The surface this nanobody covers on RelE, the mRNA-degrading endonuclease of a RelBE toxin-antitoxin system from Nocardiopsaceae, combines a strand near the N-terminus with the helices that follow it. It offers exposed backbone, a tryptophan, some aliphatic side chains and a cluster of arginines.

Target sequence: MTIRSVLWTPEAQAVAQKLPRNLRKQVRESLAALATGPIPPDNASPDMGVPDAYHVITSERTMIVGVYENEVRVWVIRVNT

Starting nanobody: QVKLEESGGGSVQTGGSLRLTCAASGRTSSIKSVGWFRQAPGKEREFVSGIIGLRGLTGYADSVKGRFTISRDNAKNTVDLQMNSLKPEDTAIYYCAAATINDLSPFPEDYDYWGQGTQVTVSS

Predicted starting complex, target first:
């Protein structure tokens, strides 16, 4: 079983720090699943044009991540209005 | 079971430098990442920088990138934050935090152990 490192862009960090508690919990749970789960991940939809990129979507926010053998990179978090 | 102790804080003029050290003791084998957070008066605790121990991967908040450098000391169980080109906006209590997950998380909730904090004051 591979346990991946999770890394963040500064842009994604800034959004994450402003999230309300329920969205922080969702993001943390999604990343825990991505760090230990299969490739392709069960909890994400593949990006149409960028290899290894995935969208983790709920009604409240979209997270764009890269999922690689040894790491998950959090590129973007967008909060839905 | 894990104790973290910060040192190296103090007062400095704008443009100055300080080096913070986080020393870990106890059952440290479970620690996977170490981060620095800071809290200015009236603000929430914010992520500054972090390092993943096994792979040496580092991360920085945008506000400190290029001015601060996180490193592990080869003397073991210490993590340093070199802070250069300090600004009054860097004034805060700086905390060392350690997590048992391999995540340079900006969420304080992901960090299991915390130091007492060390004051950094940057005067104009």
């Amino acid at each position: 079983m591979t346990i991946r490192s999770v890394l963040w862009t500064p842009e994604a960090q800034a959004v994450a720090q402003k999230l309300p508690r329920n969205l922080r919990k969702q993001v943390r749970e999604s990343l825990a699943a991505l760090a230990t789960g299969p490739i392709p991940p069960d909890n994400a939809s593949p990006d149409m044009g960028v290899p290894d990129a995935y969208h983790v979507i709920t009604s409240e926010r979209t997270m764009i991540v890269g999922v690689y053998e040894n790491e998950v990179r959090v590129w973007v978090i967008r909060v839905n209005t | 079971q894990v104790k973290l102790e910060e040192s190296g804080g103090g007062s400095v003029q704008t443009g100055g430098s300080l080096r913070l050290t986080c020393a870990a003791s106890g059952r440290t084998s479970s620690i996977k990442s170490v981060g620095w957070f800071r809290q200015a008066p009236g603000k929430e605790r914010e992520f500054v920088s972090g390092i993943i121990g096994l792979r040496g991967l580092t991360g920085y908040a945008d506000s400190v990138k290029g001015r601060f450098t996180i490193s592990r000391d080869n003397a073991k169980n210490t993590v340093d934050l070199q802070m250069n080109s300090l600004k009054p906006e860097d004034t805060a209590i700086y905390y060392c935090a350690a997590a048992t997950i391999n995540d340079l998380s900006p969420f304080p909730e992901d960090y299991d152990y915390w130091g007492q904090g060390t004051q950094v004051t940057v005067s104009s």

Numbering is sequential along each chain and follows no antibody scheme. At the start, the binder's CDR2 loop rests on target S5 and L7, while CDR3 runs along target V6 and reaches across to the helices. All structures and binding effects here are computed rather than measured, with a model scoring each interface. Each step mutates the current lead, the best nanobody so far.

## Step 1: L104I and D110G

With L104I and D110G, the nanobody is predicted to bind far more weakly. In the starting CDR3, L104 pairs its backbone with target V6 and lies against target L7, while D110 forms a salt bridge with target R28. The variant cannot be placed reliably, and either mutation could be responsible.

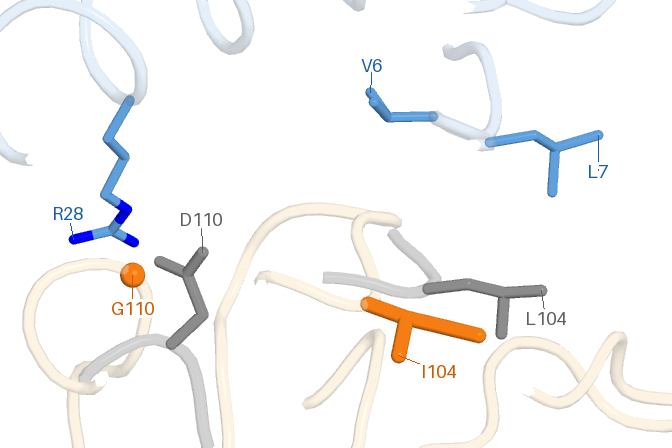
L104I and D110G, with old side chains in gray, new ones in orange, and target V6, L7 and R28 in blue. Only one of the repeated predictions is pictured each time, with dashes for its possible hydrogen bonds; a bond that most other predictions lack is treated as absent in the text.

## Step 2: I52L and F107M

Pairing I52L with F107M is expected to reduce affinity sharply. Binder I52 touches target S5, and F107 sits in a pocket formed by target W8, A16, R24, V27 and R28. A flexible methionine may fill it less securely, but no dependable pose emerges, and the CDR2 change could also matter.

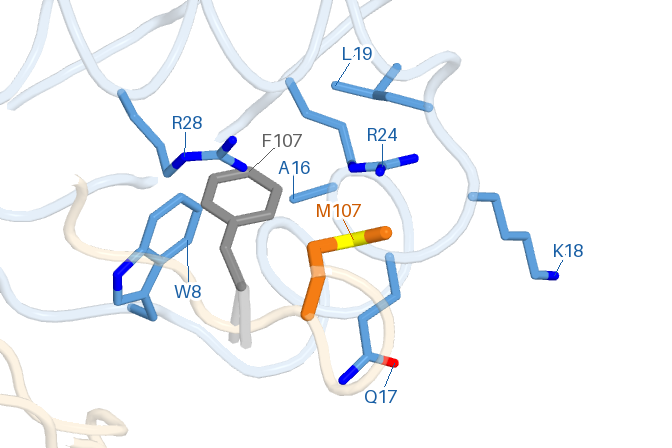
F107M among target W8, A16, R24 and R28.

## Step 3: N102M

N102M alone makes predicted binding much weaker. The CDR3 asparagine lies against target S5 and shares a backbone hydrogen bond with target V6. Methionine could in principle keep that bond, and without a trustworthy pose the contacts leave the loss unexplained.

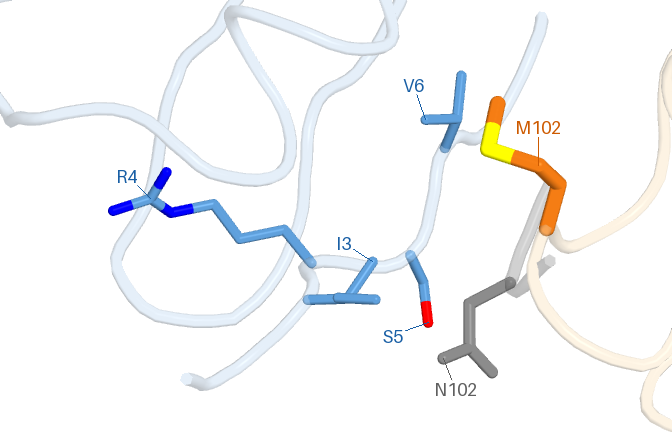
N102M beside target I3, R4, S5 and V6.

## Step 4: R55K and D103E

The R55K and D103E variant is far inferior by the score. R55 in CDR2 has no stable target contact, whereas D103 in CDR3 touches target V6 and hydrogen bonds to target W8. Glutamate's extra carbon may spoil that geometry, though the pose is uncertain and neither mutation is tested alone.

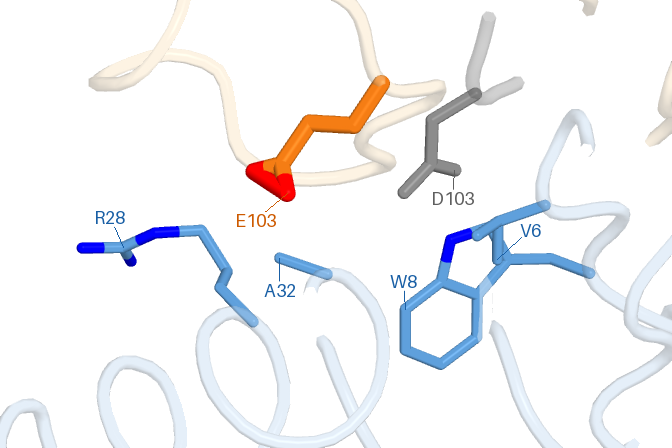
D103E with target V6, W8, R28 and A32.

## Step 5: R55K and D110T

With R55K and D110T, the nanobody is predicted to bind far more tightly, and it becomes the current lead. Binder K55 still has no steady partner, and T110 only grazes target R28, giving up the aspartate's salt bridge. These contacts do not explain the gain or assign it to either mutation, but they suggest the bridge is dispensable.

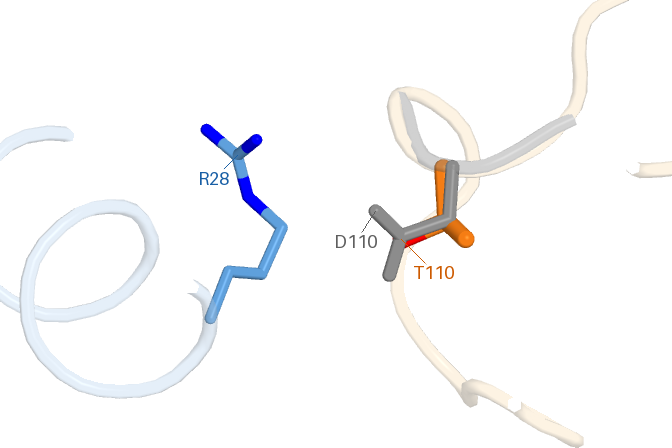
D110T next to target R28.

## Step 6: F107L

F107L is expected to enhance affinity and is carried forward. The leucine keeps contact with target A16, R24 and R28 but loses the ring's contacts with target W8 and V27. A smaller hydrophobic side chain may fit more comfortably against the arginines' aliphatic stems, even though it touches less.

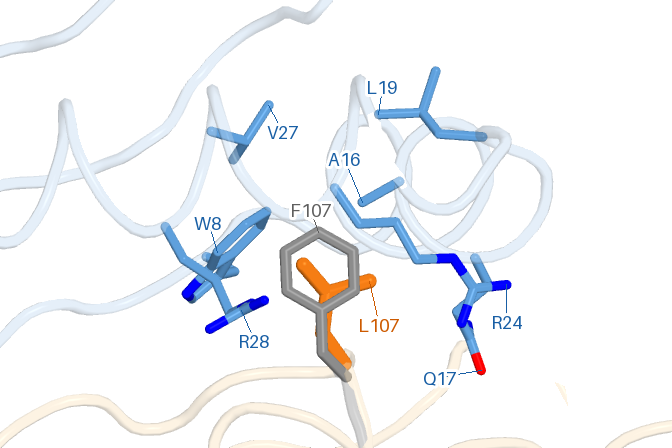
F107L amid target W8, A16, R24, V27 and R28.

## Step 7: N102M

On this background, N102M is predicted to be harmless, with no real gain, so it is not kept. Methionine preserves the backbone bond to target V6 and adds packing against target I3 and S5. The contrast with step 3 shows how much a mutation's effect can depend on the rest of the binder.

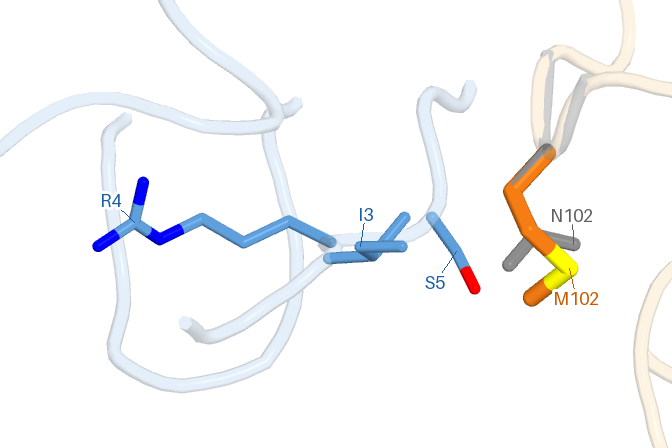
N102M alongside target I3, R4 and S5.

## Step 8: I52V and E109K

Predicted binding is far weaker with I52V and E109K. Valine shortens the side chain resting on target S5, and lysine replaces a CDR3 glutamate that bridges to target R24 and leans on target R28. No reliable pose results. Repulsion from the arginines is a plausible cause, although the valine may contribute.

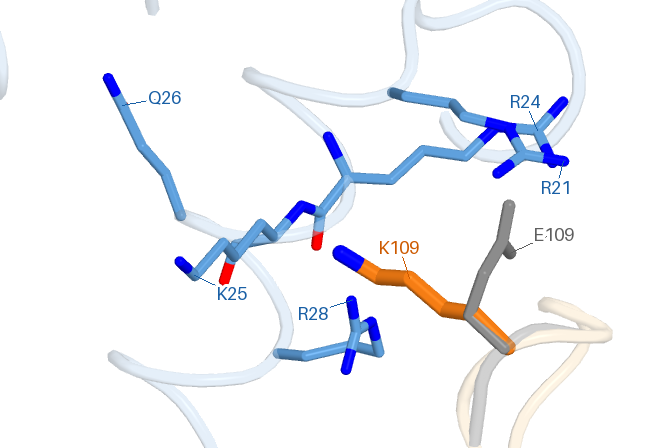
E109K laid onto the earlier design's pose, near target R21, R24, K25 and R28.

## Step 9: L57W and S105W

Together, L57W and S105W are predicted to be very harmful. Binder L57 rests on target L7, and S105 just brushes target W8. Tryptophan may be too bulky at either site, but the variant has no well-defined placement in which to check.

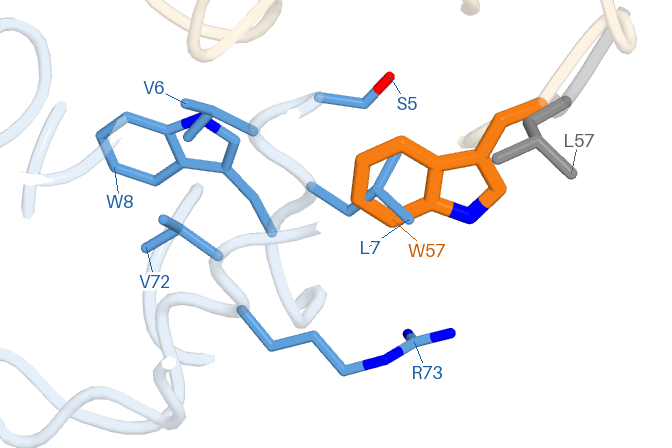
L57W overlaid on the earlier pose, with target S5, L7, V72 and R73.

## Step 10: D103F

D103F is expected to reduce affinity greatly. The aspartate sits against target V6 and hydrogen bonds to target W8, a bond the phenylalanine side chain cannot make. The new pose is unresolved, but this single mutation suggests that the position needs a small polar group.

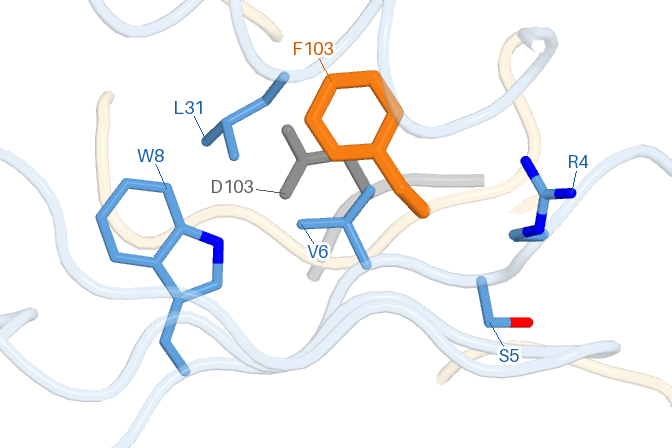
D103F placed on the earlier pose, near target V6, W8 and L31.

## Step 11: I52V and L107D

Combining I52V with L107D leaves predicted binding much weaker. Binder V52 touches target S5 and L7. D107 forms salt bridges with target R24 and R28 but loses target A16, while binder E109 shifts its packing from target R28 to R21. The new charge pairs may not repay the lost hydrophobic contact, though the valine's share is unknown.

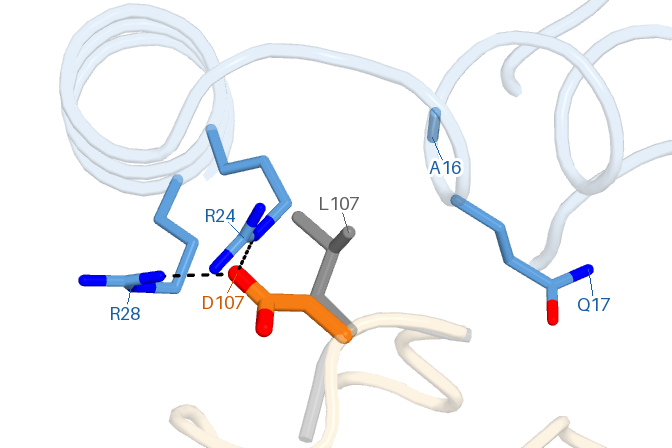
L107D with target A16, Q17, R24 and R28.

## Step 12: D103Y and L107I

By the score, D103Y with L107I is far inferior. Tyrosine replaces the aspartate bonded to target W8, and isoleucine reshapes the side chain facing target A16, R24 and R28. There is no convincing pose, but step 10 suggests that a ring at binder position 103 could be enough to cause the loss.

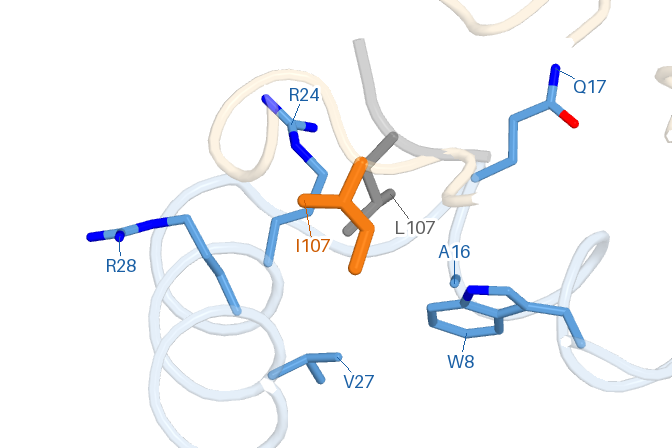
L107I surrounded by target W8, A16, R24 and R28.

## Step 13: L57S and L104I

L57S and L104I leave predicted binding about the same, and neither is kept. Both new residues still touch target L7, I104 retains the backbone bond to target V6, and binder K55 gains a hydrogen bond to the backbone of target N70. Isoleucine's acceptance here casts suspicion on D110G in step 1, although the backgrounds differ.

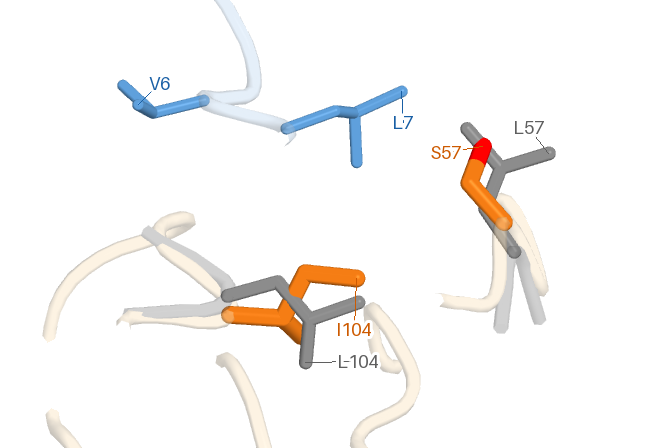
L104I and L57S by target V6 and L7.

## Step 14: L57I and S105T

The variant carrying L57I and S105T is predicted to bind far more weakly. The original leucine meets target L7, and the serine skims target W8. Both replacements branch close to the backbone, which might disturb the loops, but with no secure pose the cause stays open.

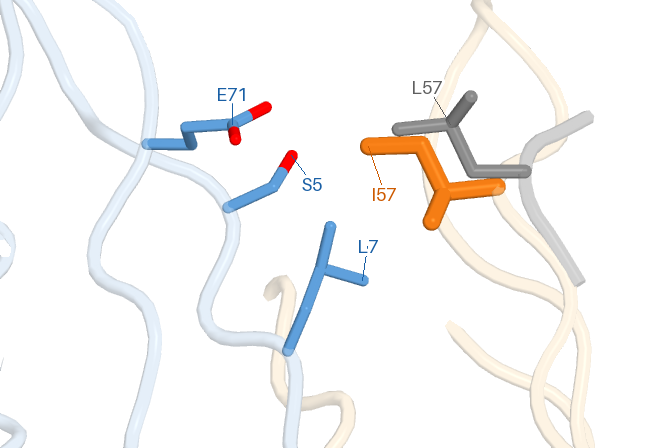
L57I set onto the earlier pose, beside target S5, L7 and E71.

## Step 15: I52L and L104R

I52L plus L104R is predicted to be strongly harmful. Both new side chains make only glancing contact, and position 104 loses its backbone bond to target V6 and its packing on target L7. Elsewhere, binder D62 leaves target P10 and binder E109 stops packing against target R28, while binder L107 gains target W8 and V27. The interface appears to shift, perhaps because arginine suits the hydrophobic strand site poorly.

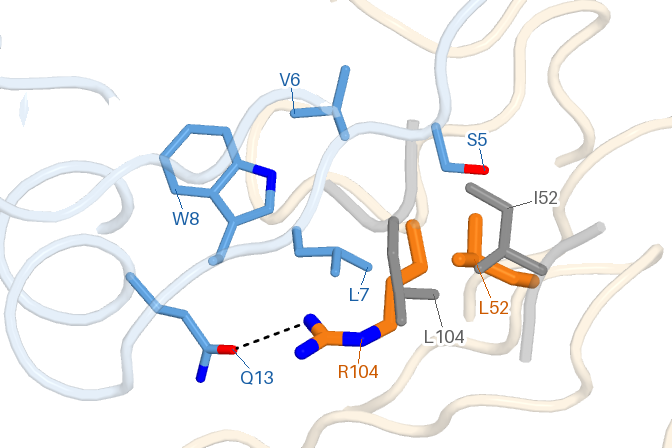
L104R and I52L with target S5, V6, L7, W8 and Q13.

## Step 16: L104F and T110S

A large drop in affinity is expected from L104F with T110S. Binder T110 hardly reaches target R28, whereas L104 engages target V6 and L7. Crowding by the ring therefore seems the likelier cause, though the model cannot settle on a pose and the mutations are not separated.

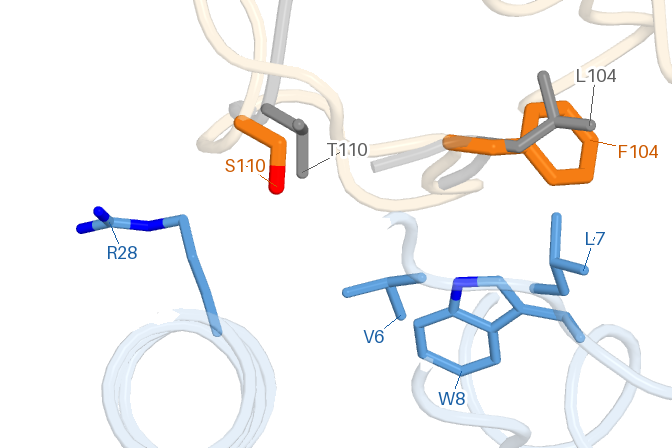
L104F and T110S near target V6, L7, W8 and R28.

## Step 17: P106M and T110E

P106M and T110E make predicted binding far weaker. In CDR3, P106 nestles against target W8, Q13 and Q17, and its rigid ring may also shape the loop. Glutamate at 110 could in principle pair with target R28, but no credible pose supports this or shows which mutation does the damage.

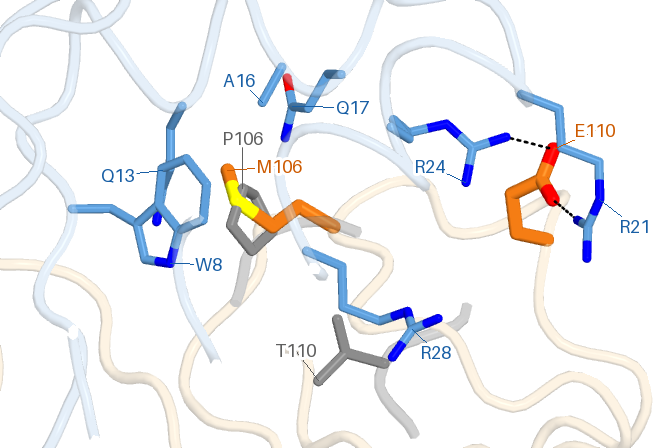
P106M and T110E with target W8, Q13, Q17 and R28.

## Step 18: N102M and D112A

N102M with D112A is superior by the score and becomes the current lead. M102 again adds packing against target I3 and S5, and binder K55 gains a hydrogen bond to target S5. Since N102M alone is neutral on the same lead in step 7, D112A appears to make the difference, at least alongside methionine. Position 112 has no lasting target contact before or after, so its effect is presumably indirect.

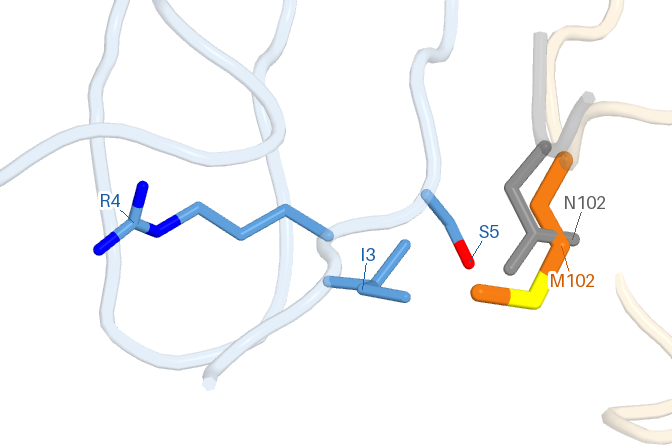
N102M against target I3, R4 and S5.

## Step 19: D103N and L107F

With D103N and L107F, the nanobody is predicted to bind more weakly, so the current lead stands. Binder N103 keeps the contact with target V6 and the hydrogen bond to target W8, while F107 regains target W8 and V27. The result agrees with step 6's preference for leucine, though losing the aspartate's charge may also cost something.

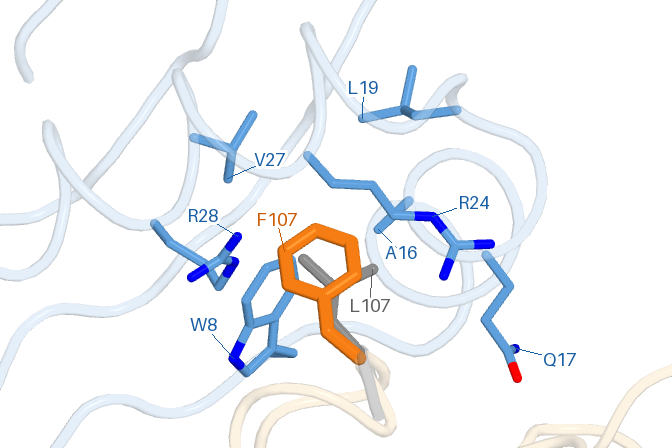
L107F among target W8, A16, R24, V27 and R28.

## What this target wants

The best design comes from step 18. It carries R55K, N102M, F107L, D110T and D112A, and is predicted to bind far more tightly than the start, with a confidently modelled interface.

Final nanobody: QVKLEESGGGSVQTGGSLRLTCAASGRTSSIKSVGWFRQAPGKEREFVSGIIGLKGLTGYADSVKGRFTISRDNAKNTVDLQMNSLKPEDTAIYYCAAATIMDLSPLPETYAYWGQGTQVTVSS

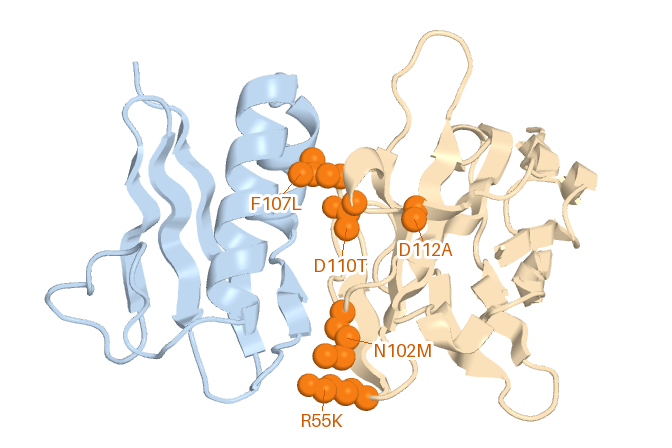
The whole final complex, with the target pale blue, the binder pale orange and side chains that differ from the start as orange spheres.

The predictions favor a CDR3 that pairs its backbone with target V6 through positions 102 and 104. Between them, a short polar residue, aspartate in the best design, hydrogen bonds to target W8. Position 104 suits leucine, or in one setting isoleucine, against target L7, while methionine at 102 depends on its background.

On the helices, the favored binder has proline at 106, leucine at 107 against target A16 and the arginines, and glutamate at 109 paired with target R24. Binder I52, K55 and L57 support the strand contact, and framework F47, Y60 and D62 meet the helix bearing target P10, Q13 and Q17. Positions with little direct contact are worth varying too, since predicted gains accompany changes there.

The predictions argue most directly against an aromatic ring at binder position 103. Paired mutations also caution against bulk or charge at 104, an acid at 107, a base at 109, larger residues at 105 and replacing the proline at 106. On this arginine-rich surface, they favor intact backbone pairing and modestly sized hydrophobic side chains over extra salt bridges.